# Self-Test: A Nanobody Against L-Dopachrome Isomerase

The target is L-dopachrome isomerase from Asteroidea.

Target sequence, numbered from 1: MPMLEINTNLKEEDIQPDFLVTTSKLFQEAIGKPMEYISVHLRPDQLMAFGGTNEPCAFVNVVSAGKISPEENIKYTKLITQIMGKLGVPPDRMYIIFHDIPRDNLGFKGSILSDLVAKK

Starting nanobody, numbered straight through from 1: QVQLVESGGGLVQAGGSLRLSCAASGFLKGMIIDRWYRQAPGKEREWVAAIIIRGGSTYYADSVKGRFTISRDNAKNTVYLQMNSLKPEDTAVYYCNVYTVLSTLSGADYWGQGTQVTVSA

All structures and outcomes here are computed from models and interface scores; none has been measured in an experiment.

## Trial 1: Gly107Asn

Q: Gly107 sits in CDR3 of the nanobody and has no lasting contact with the target. The replacement gives this bare position a small polar side chain. What happens to predicted binding?

A: Almost nothing: the variant scores level with the starting design, which remains the working design. Asn107 only grazes the target's Pro91, while the binder's Tyr59 loses its packing against the target's Lys11. A polar side chain probably gains little from brushing a nonpolar proline.

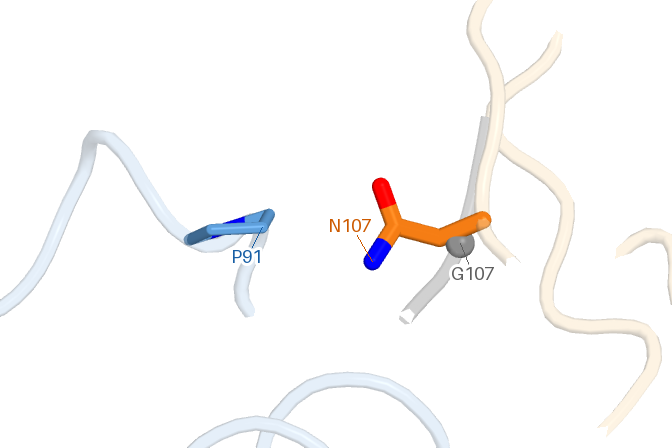
Close-up of Gly107Asn, with the old side chain in gray, the new one in orange and the target's Pro91 in blue. In every panel, a dashed line is a polar contact in that particular model; a bond that most other predictions lack is treated as absent in the text.

## Trial 2: Ser103Tyr

Q: Ser103, also in CDR3, uses its backbone to hydrogen-bond with Gln82 on a helix of the target. What does a replacement with the much larger, aromatic Tyr do?

A: Computed binding is about the same, and the working design is unchanged. The backbone hydrogen bond to Gln82 is still there, and the tyrosine ring adds no lasting contact of its own. The likely reason is that the bond never depended on the serine side chain.

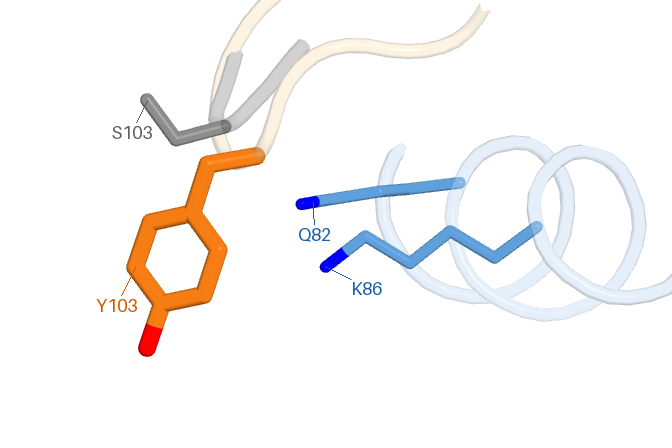
Close-up of Ser103Tyr, with the target's Gln82 and Lys86.

## Trial 3: Ile52Phe

Q: Ile52 in CDR2 makes light contact with four target residues: Leu10, Asp14, Leu87 and Gly88. Phe is also nonpolar, but bigger and flat. Does the extra bulk pay off?

A: The variant is predicted to bind worse, so Ile52 stays. The model no longer settles on a reliable placement for the nanobody, which means no new contacts can be trusted. Since both residues are nonpolar, size is the likelier problem: the larger ring may not fit the space that isoleucine occupies.

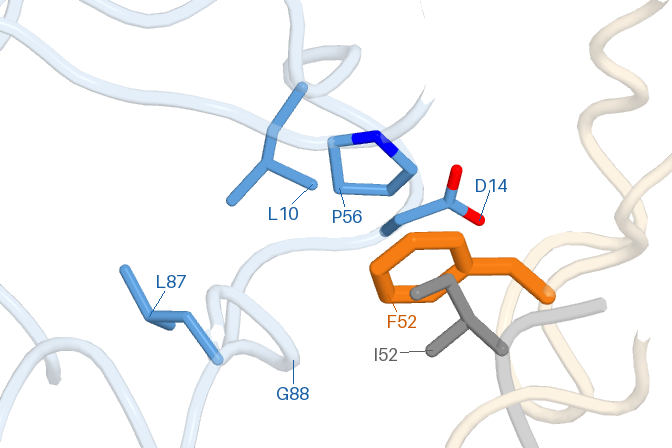
Close-up of Ile52Phe, with the target's Leu10, Asp14, Pro56, Leu87 and Gly88.

## Trial 4: Ile33Gln

Q: Ile33 in CDR1 rests against the target's Pro56, one nonpolar surface on another. Gln is polar and can form hydrogen bonds. Which way does the score move?

A: Hardly at all; the two designs come out roughly level, and Ile33 is kept. The Gln33 side chain hydrogen-bonds to the backbone of the target's Gly88 in place of the proline contact. Elsewhere, the backbone of the binder's Gly55 gains a hydrogen bond to Asp14 and Ser57 now packs against Lys11, while Tyr99 loses its contact with Pro91. It looks like an even trade of nonpolar contact for polar contact.

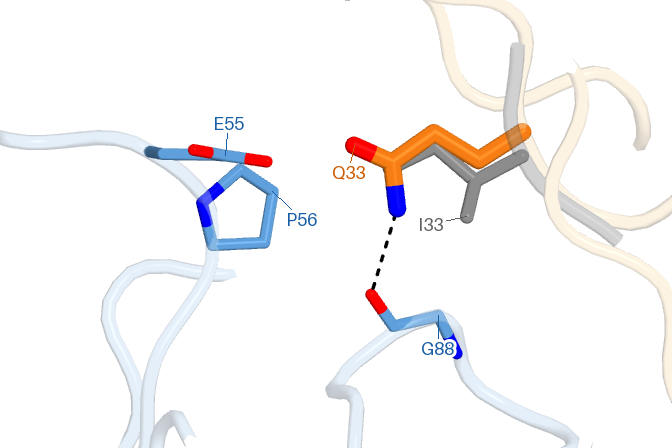
Close-up of Ile33Gln, with the target's Glu55, Pro56 and Gly88.

## Trial 5: Arg54Tyr/Tyr59Asp

Q: Two CDR2 residues change together. The Arg54 side chain hydrogen-bonds to the backbone of the target's Asp14 and lies against Gln16. Tyr59 covers Leu10, Lys11 and Pro56, and its side chain also hydrogen-bonds to the backbone of Lys11. What is the effect of the pair?

A: The pair is inferior by the score, and neither replacement is carried forward. The modelled placement is too uncertain to say what Tyr54 or Asp59 would touch. One plausible cost is the broad aromatic surface of Tyr59, which a short, charged Asp cannot replace, but this trial cannot separate that from the loss of Arg54.

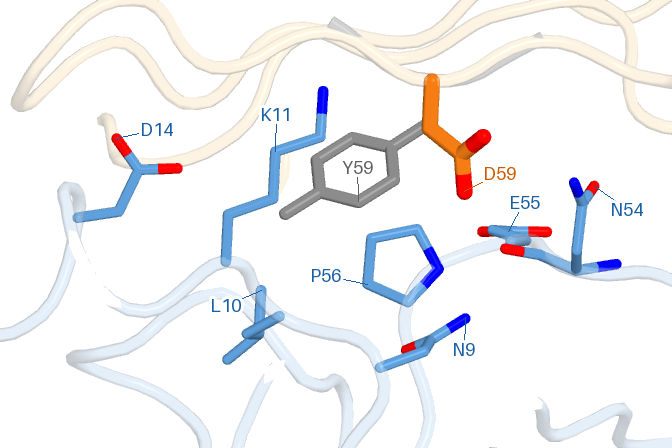
Close-up of Tyr59Asp laid onto the earlier design's pose, with the target's Asn9, Leu10, Lys11, Asp14, Asn54, Glu55 and Pro56.

## Trial 6: Tyr59Asp/Ser103Arg

Q: Tyr59Asp returns, this time beside a CDR3 replacement. Tyr59 still covers Leu10, Lys11 and Pro56 in the working design, and the Ser103 backbone still bonds to Gln82. Does the new partner change the picture?

A: Computed binding goes down again, and both original residues stay. Once more the model gives no dependable pose. Position 103 accepted a large Tyr in an earlier trial, so suspicion leans toward the loss of Tyr59, although a positively charged Arg103 could also contribute. Tyr59Asp has not been tried alone.

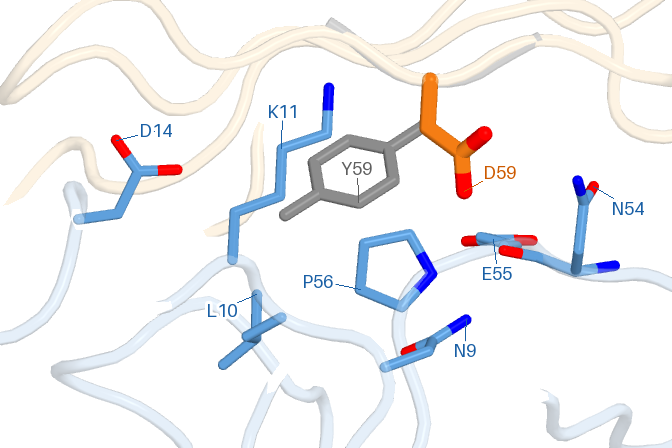
Close-up of Tyr59Asp laid onto the earlier design's pose, with the target's Asn9, Leu10, Lys11, Asp14, Asn54, Glu55 and Pro56.

## Trial 7: Ser57Asp/Tyr99Asn

Q: Ser57 in CDR2 hydrogen-bonds to the target's Asp14. Tyr99 in CDR3 lies over Gly85, Pro90 and Pro91. What follows when the first becomes acidic and the second becomes small and polar?

A: This variant comes out behind in the prediction, leaving the working design as it was. No trustworthy pose emerges for either new residue. Asp57 would bring a negative charge close to the negative Asp14, a likely source of repulsion, but the loss of the Tyr99 ring may matter as much, and the trial does not divide the blame.

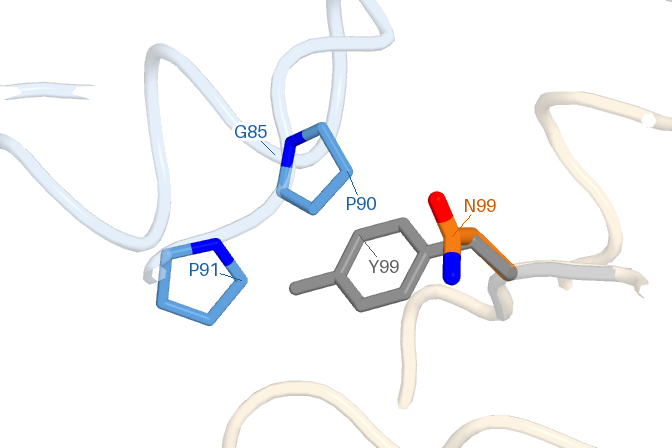
Close-up of Tyr99Asn laid onto the earlier design's pose, with the target's Gly85, Pro90 and Pro91.

## Trial 8: Val101Thr/Ser103Thr

Q: Both positions are in CDR3. Val101 packs against Gly85 and Lys86 of the target, and Ser103 bonds to Gln82 through its backbone. Do two threonines serve as well?

A: By the score they do, with no real difference either way, so Val101 and Ser103 remain. Thr101 keeps only a light touch on Gly85 and Lys86, and Thr103 has no lasting contact, its bond to Gln82 gone. Thr is close to Val in size, which may help position 101 tolerate the change.

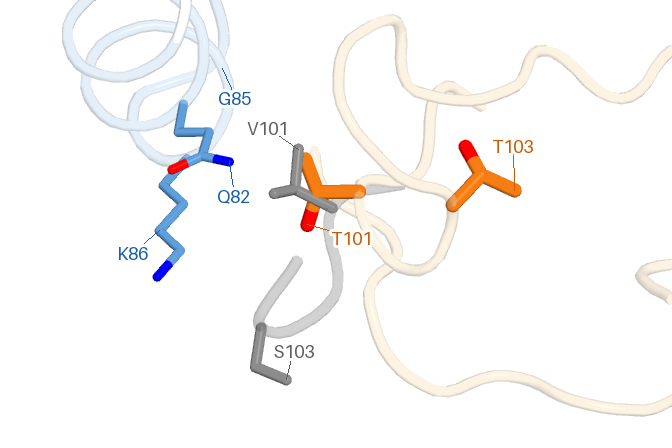
Close-up of Val101Thr/Ser103Thr, with the target's Gln82, Gly85 and Lys86.

## Trial 9: Ile52Leu/Tyr59Arg

Q: Here Ile52, with its light contacts to Leu10, Asp14, Leu87 and Gly88, becomes another nonpolar residue of equal size. Tyr59, which covers Leu10, Lys11 and Pro56, becomes a long, positively charged one. How does the pair score?

A: It is predicted to bind worse, and both replacements are dropped. The model finds no pose it can stand behind. Arg59 would set a positive charge near the positive Lys11, which may be part of the trouble, yet the share owed to Ile52Leu is unknown.

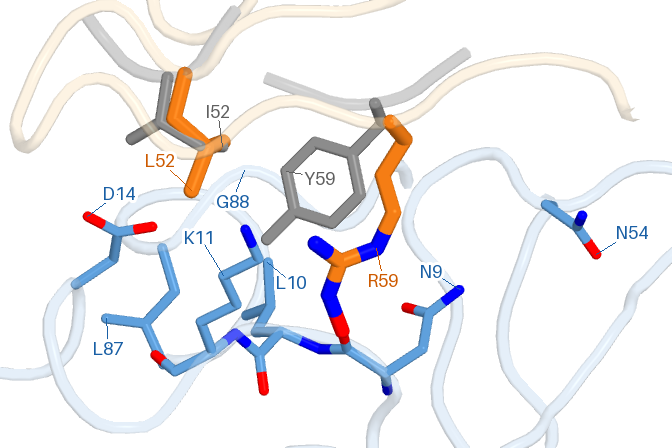
Close-up of Tyr59Arg/Ile52Leu, with the target's Asn9, Leu10, Lys11, Asp14, Asn54, Leu87 and Gly88.

## Trial 10: Arg35Gln/Ala50Gly

Q: Arg35 in CDR1 forms a salt bridge with the target's Glu55. Ala50 in CDR2 only skims Pro56. What if the charge goes and the small methyl group goes with it?

A: The score falls, and Arg35 and Ala50 are retained. Again the predicted placement is unreliable. Gln carries no charge, so it cannot form a salt bridge with Glu55. That is the most obvious loss, though Ala50Gly came along with it and may also contribute.

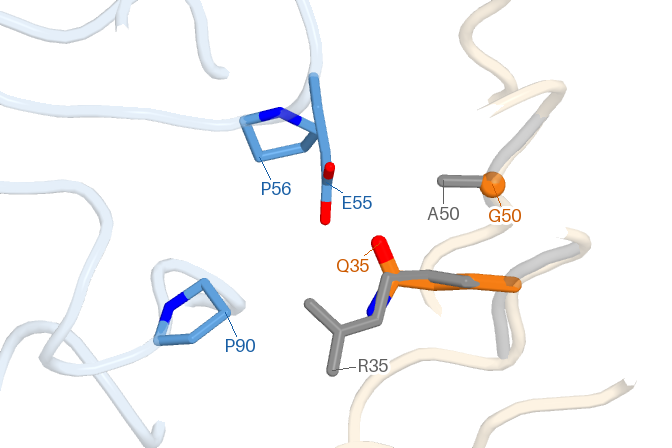
Close-up of Arg35Gln/Ala50Gly laid onto the earlier design's pose, with the target's Glu55, Pro56 and Pro90.

## Trial 11: Ile32Leu

Q: Ile32 in CDR1 packs against the target's Lys86. Leu has the same number of atoms and is just as nonpolar, differing only in where its side chain branches. Is the swap neutral?

A: No, it is inferior by the score, and Ile32 stays. The model loses its confidence in how the nanobody sits. Size and polarity are so well matched that the contacts do not explain the result.

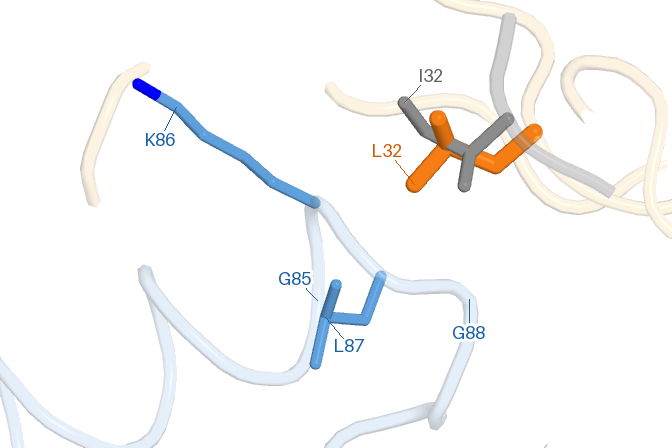
Close-up of Ile32Leu, with the target's Gly85, Lys86, Leu87 and Gly88.

## Trial 12: Ile33Leu

Q: The same kind of swap now falls one position along. Ile33 rests against Pro56, and Gln here scored about level. Where does Leu land?

A: It comes out ahead in the prediction, and Leu33 joins the working design. Leu33 packs against Pro90 rather than Pro56, and Ser57 gains packing against Lys11. A nonpolar side chain suits a proline surface, but the contacts do not show why Pro90 should be a better partner than Pro56.

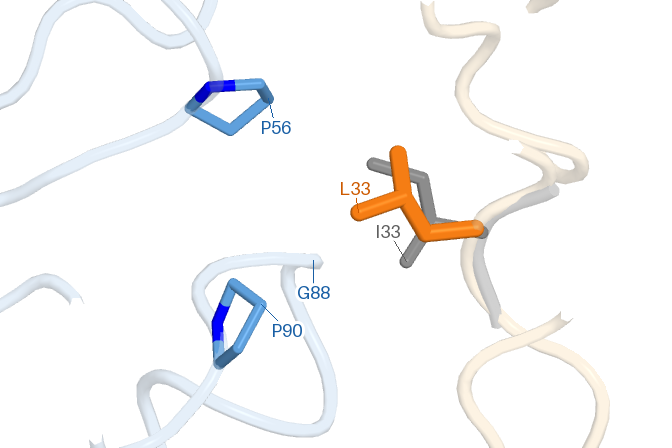
Close-up of Ile33Leu, with the target's Pro56, Gly88 and Pro90.

## Trial 13: Tyr99Phe

Q: In the working design, which now carries Leu33, Tyr99 lies over Gly85, Pro90 and Pro91. Phe keeps the ring and drops only the hydroxyl group. Does that group matter?

A: Binding is predicted to improve without it, so Phe99 is carried forward. The new ring covers the same three target residues. This happens even though Ile52 loses packing against Asp14, Ser57 against Lys11 and Leu105 against Lys78. Tyr99 showed no hydrogen bond to the target, so its hydroxyl was probably a polar group with little to do on a mostly nonpolar patch.

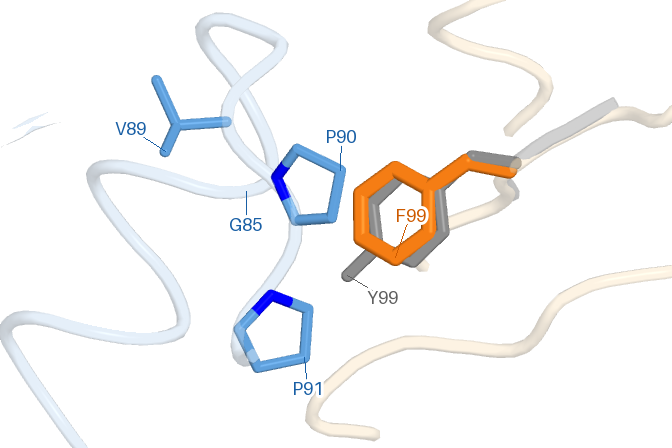
Close-up of Tyr99Phe, with the target's Gly85, Val89, Pro90 and Pro91.

## Trial 14: Phe99Val

Q: Phe99 covers Gly85, Pro90 and Pro91. Val is nonpolar too, but smaller and without a ring. Is being nonpolar enough?

A: Apparently not: computed binding goes down, and Phe99 stays. Val99 reaches only Pro90. Nearby, Ile32 trades Lys86 for Gly85 and Gly88, and Leu33 picks up Pro56, while Ile52 loses Leu10 and Val101 loses Gly85. The shorter side chain probably covers too little of the surface that the ring had filled.

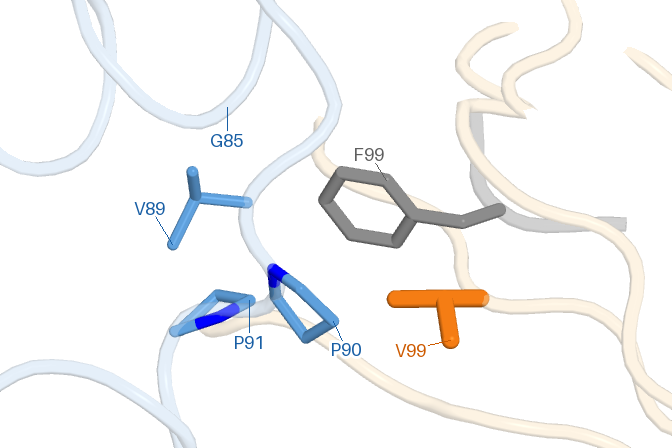
Close-up of Phe99Val, with the target's Gly85, Val89, Pro90 and Pro91.

## Trial 15: Ile32Pro/Leu105Gly

Q: Ile32, which packs against Lys86 and did not accept Leu, becomes the rigid Pro. Leu105 in CDR3, which makes slight contact with Gln82, loses its side chain altogether. What does the combination do?

A: The pair is superior by the score, and both replacements enter the working design. Pro32 packs against Lys86 and Gly88, and Gly105 makes faint contact with Lys78 and Thr81. Leu33 adds Pro56 and Gly88, and Ile52 regains Asp14. In exchange, Tyr37 loses its hydrogen bond to Glu55, and Val101 loses Gly85 and Lys86. The added nonpolar contact around CDR1 may account for the gain, but the two replacements were not tested apart.

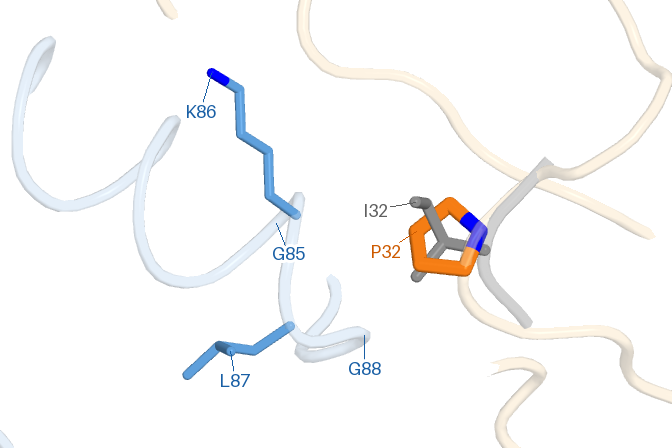
Close-up of Ile32Pro, with the target's Gly85, Lys86, Leu87 and Gly88.

## Trial 16: Asp34Thr/Asp109Thr

Q: Neither Asp34 in CDR1 nor Asp109 in CDR3 has a lasting contact with the target. Are they free to change?

A: Far from it: the variant is predicted to bind much worse, and both aspartates stay. The nanobody also takes up a different pose, in which Thr109 packs against Lys11 and Asp14 and hydrogen-bonds to Glu13 and Asp14, while Thr34 still has no lasting contact. The original contacts do not explain the drop. The aspartates may matter within the nanobody itself, but that is only a guess.

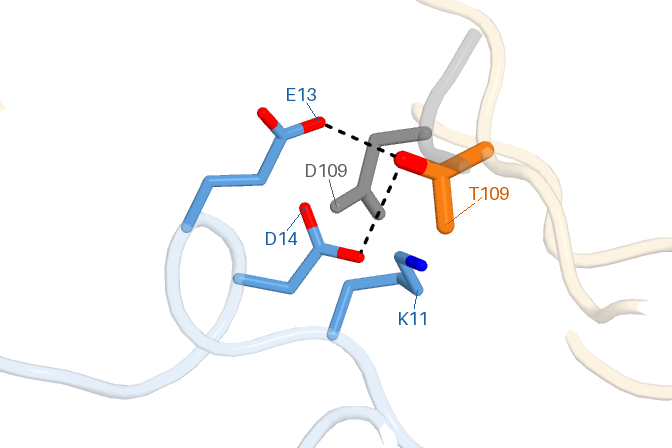
Close-up of Asp109Thr, with the old binder laid onto the new pose and the target's Lys11, Glu13 and Asp14.

## Trial 17: Leu102Arg

Q: Leu102 in CDR3 hydrogen-bonds to the target's Gln82 through its backbone. The replacement is long and positively charged. Is this position as forgiving as its neighbor, 103?

A: The computed loss is large, and Leu102 is kept. No credible pose remains. Arg also has a backbone that could make such a bond, so the trouble more likely comes from exchanging a nonpolar side chain for a charged one.

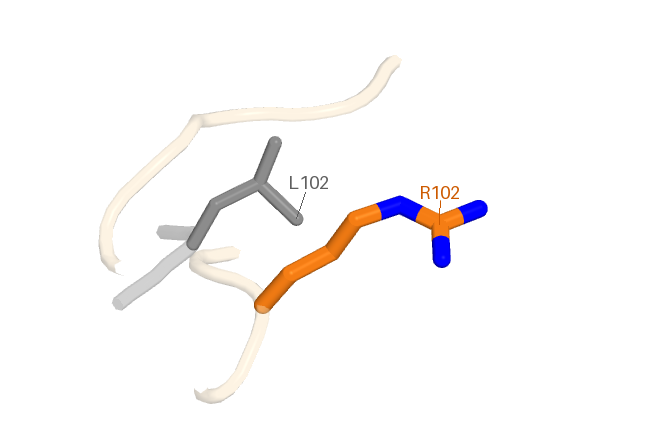
Close-up of Leu102Arg laid onto the earlier design's pose, with no target residue close enough to be drawn.

## The Overall Best

The best design overall is the one reached with Ile32Pro/Leu105Gly. It also carries Ile33Leu and Tyr99Phe, and it is predicted to bind far better than the starting nanobody.

Final nanobody: QVQLVESGGGLVQAGGSLRLSCAASGFLKGMPLDRWYRQAPGKEREWVAAIIIRGGSTYYADSVKGRFTISRDNAKNTVYLQMNSLKPEDTAVYYCNVFTVLSTGSGADYWGQGTQVTVSA

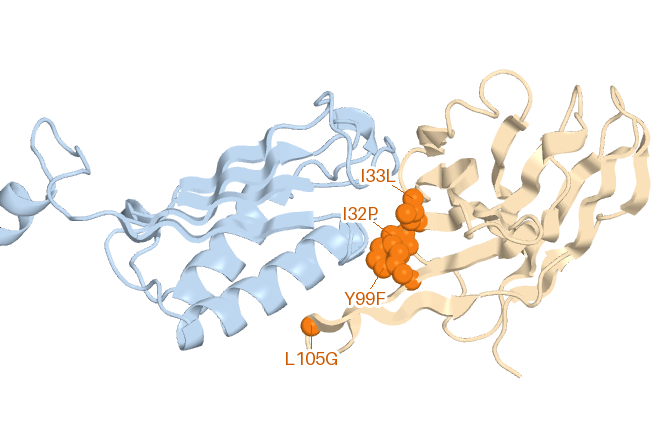
The whole final complex, with the target in pale blue, the binder in pale orange and the side chains that differ from the start as orange spheres.

## What This Target Wants From a Binder

Q: Which binder positions carry the interface, and what does each need?

A: The predictions favor a flat, nonpolar ring at position 99, set over the target's Gly85 and the stretch from Gly88 to Pro91. Phe scores better than Tyr there, and Val scores worse than Phe. Beside it, position 33 does best with Leu, which in the final model touches Pro56, Gly88 and Pro90; Ile and Gln are about equal to each other. Position 52 favors Ile over the bulkier Phe.

The polar side of the site calls for matched charge. Arg35 forms a salt bridge with Glu55, and Ser57 hydrogen-bonds to Asp14. Keeping both is sensible, as is keeping Arg54 near Asp14 and Gln16, although all three were changed only alongside other residues. Tyr59 was lost in three trials, each time with a worse score and each time with a partner, so the case for it is strong but not isolated. Trp47, which covers Thr53, Asn54 and Glu55, was never varied.

Q: What should be avoided, and where is there freedom?

A: The predictions speak against Arg at 102 and Leu at 32. Pro at 32 looks favorable, but only in company with Gly105. Changing Asp34 and Asp109 together is costly even though neither touches the target, a reminder that a residue without contacts is not always a spare one. Position 107 accepts Asn, and position 103 accepts Tyr. Thr at 101 and 103 together also makes little difference, so these places offer room for change but, so far, no predicted gain.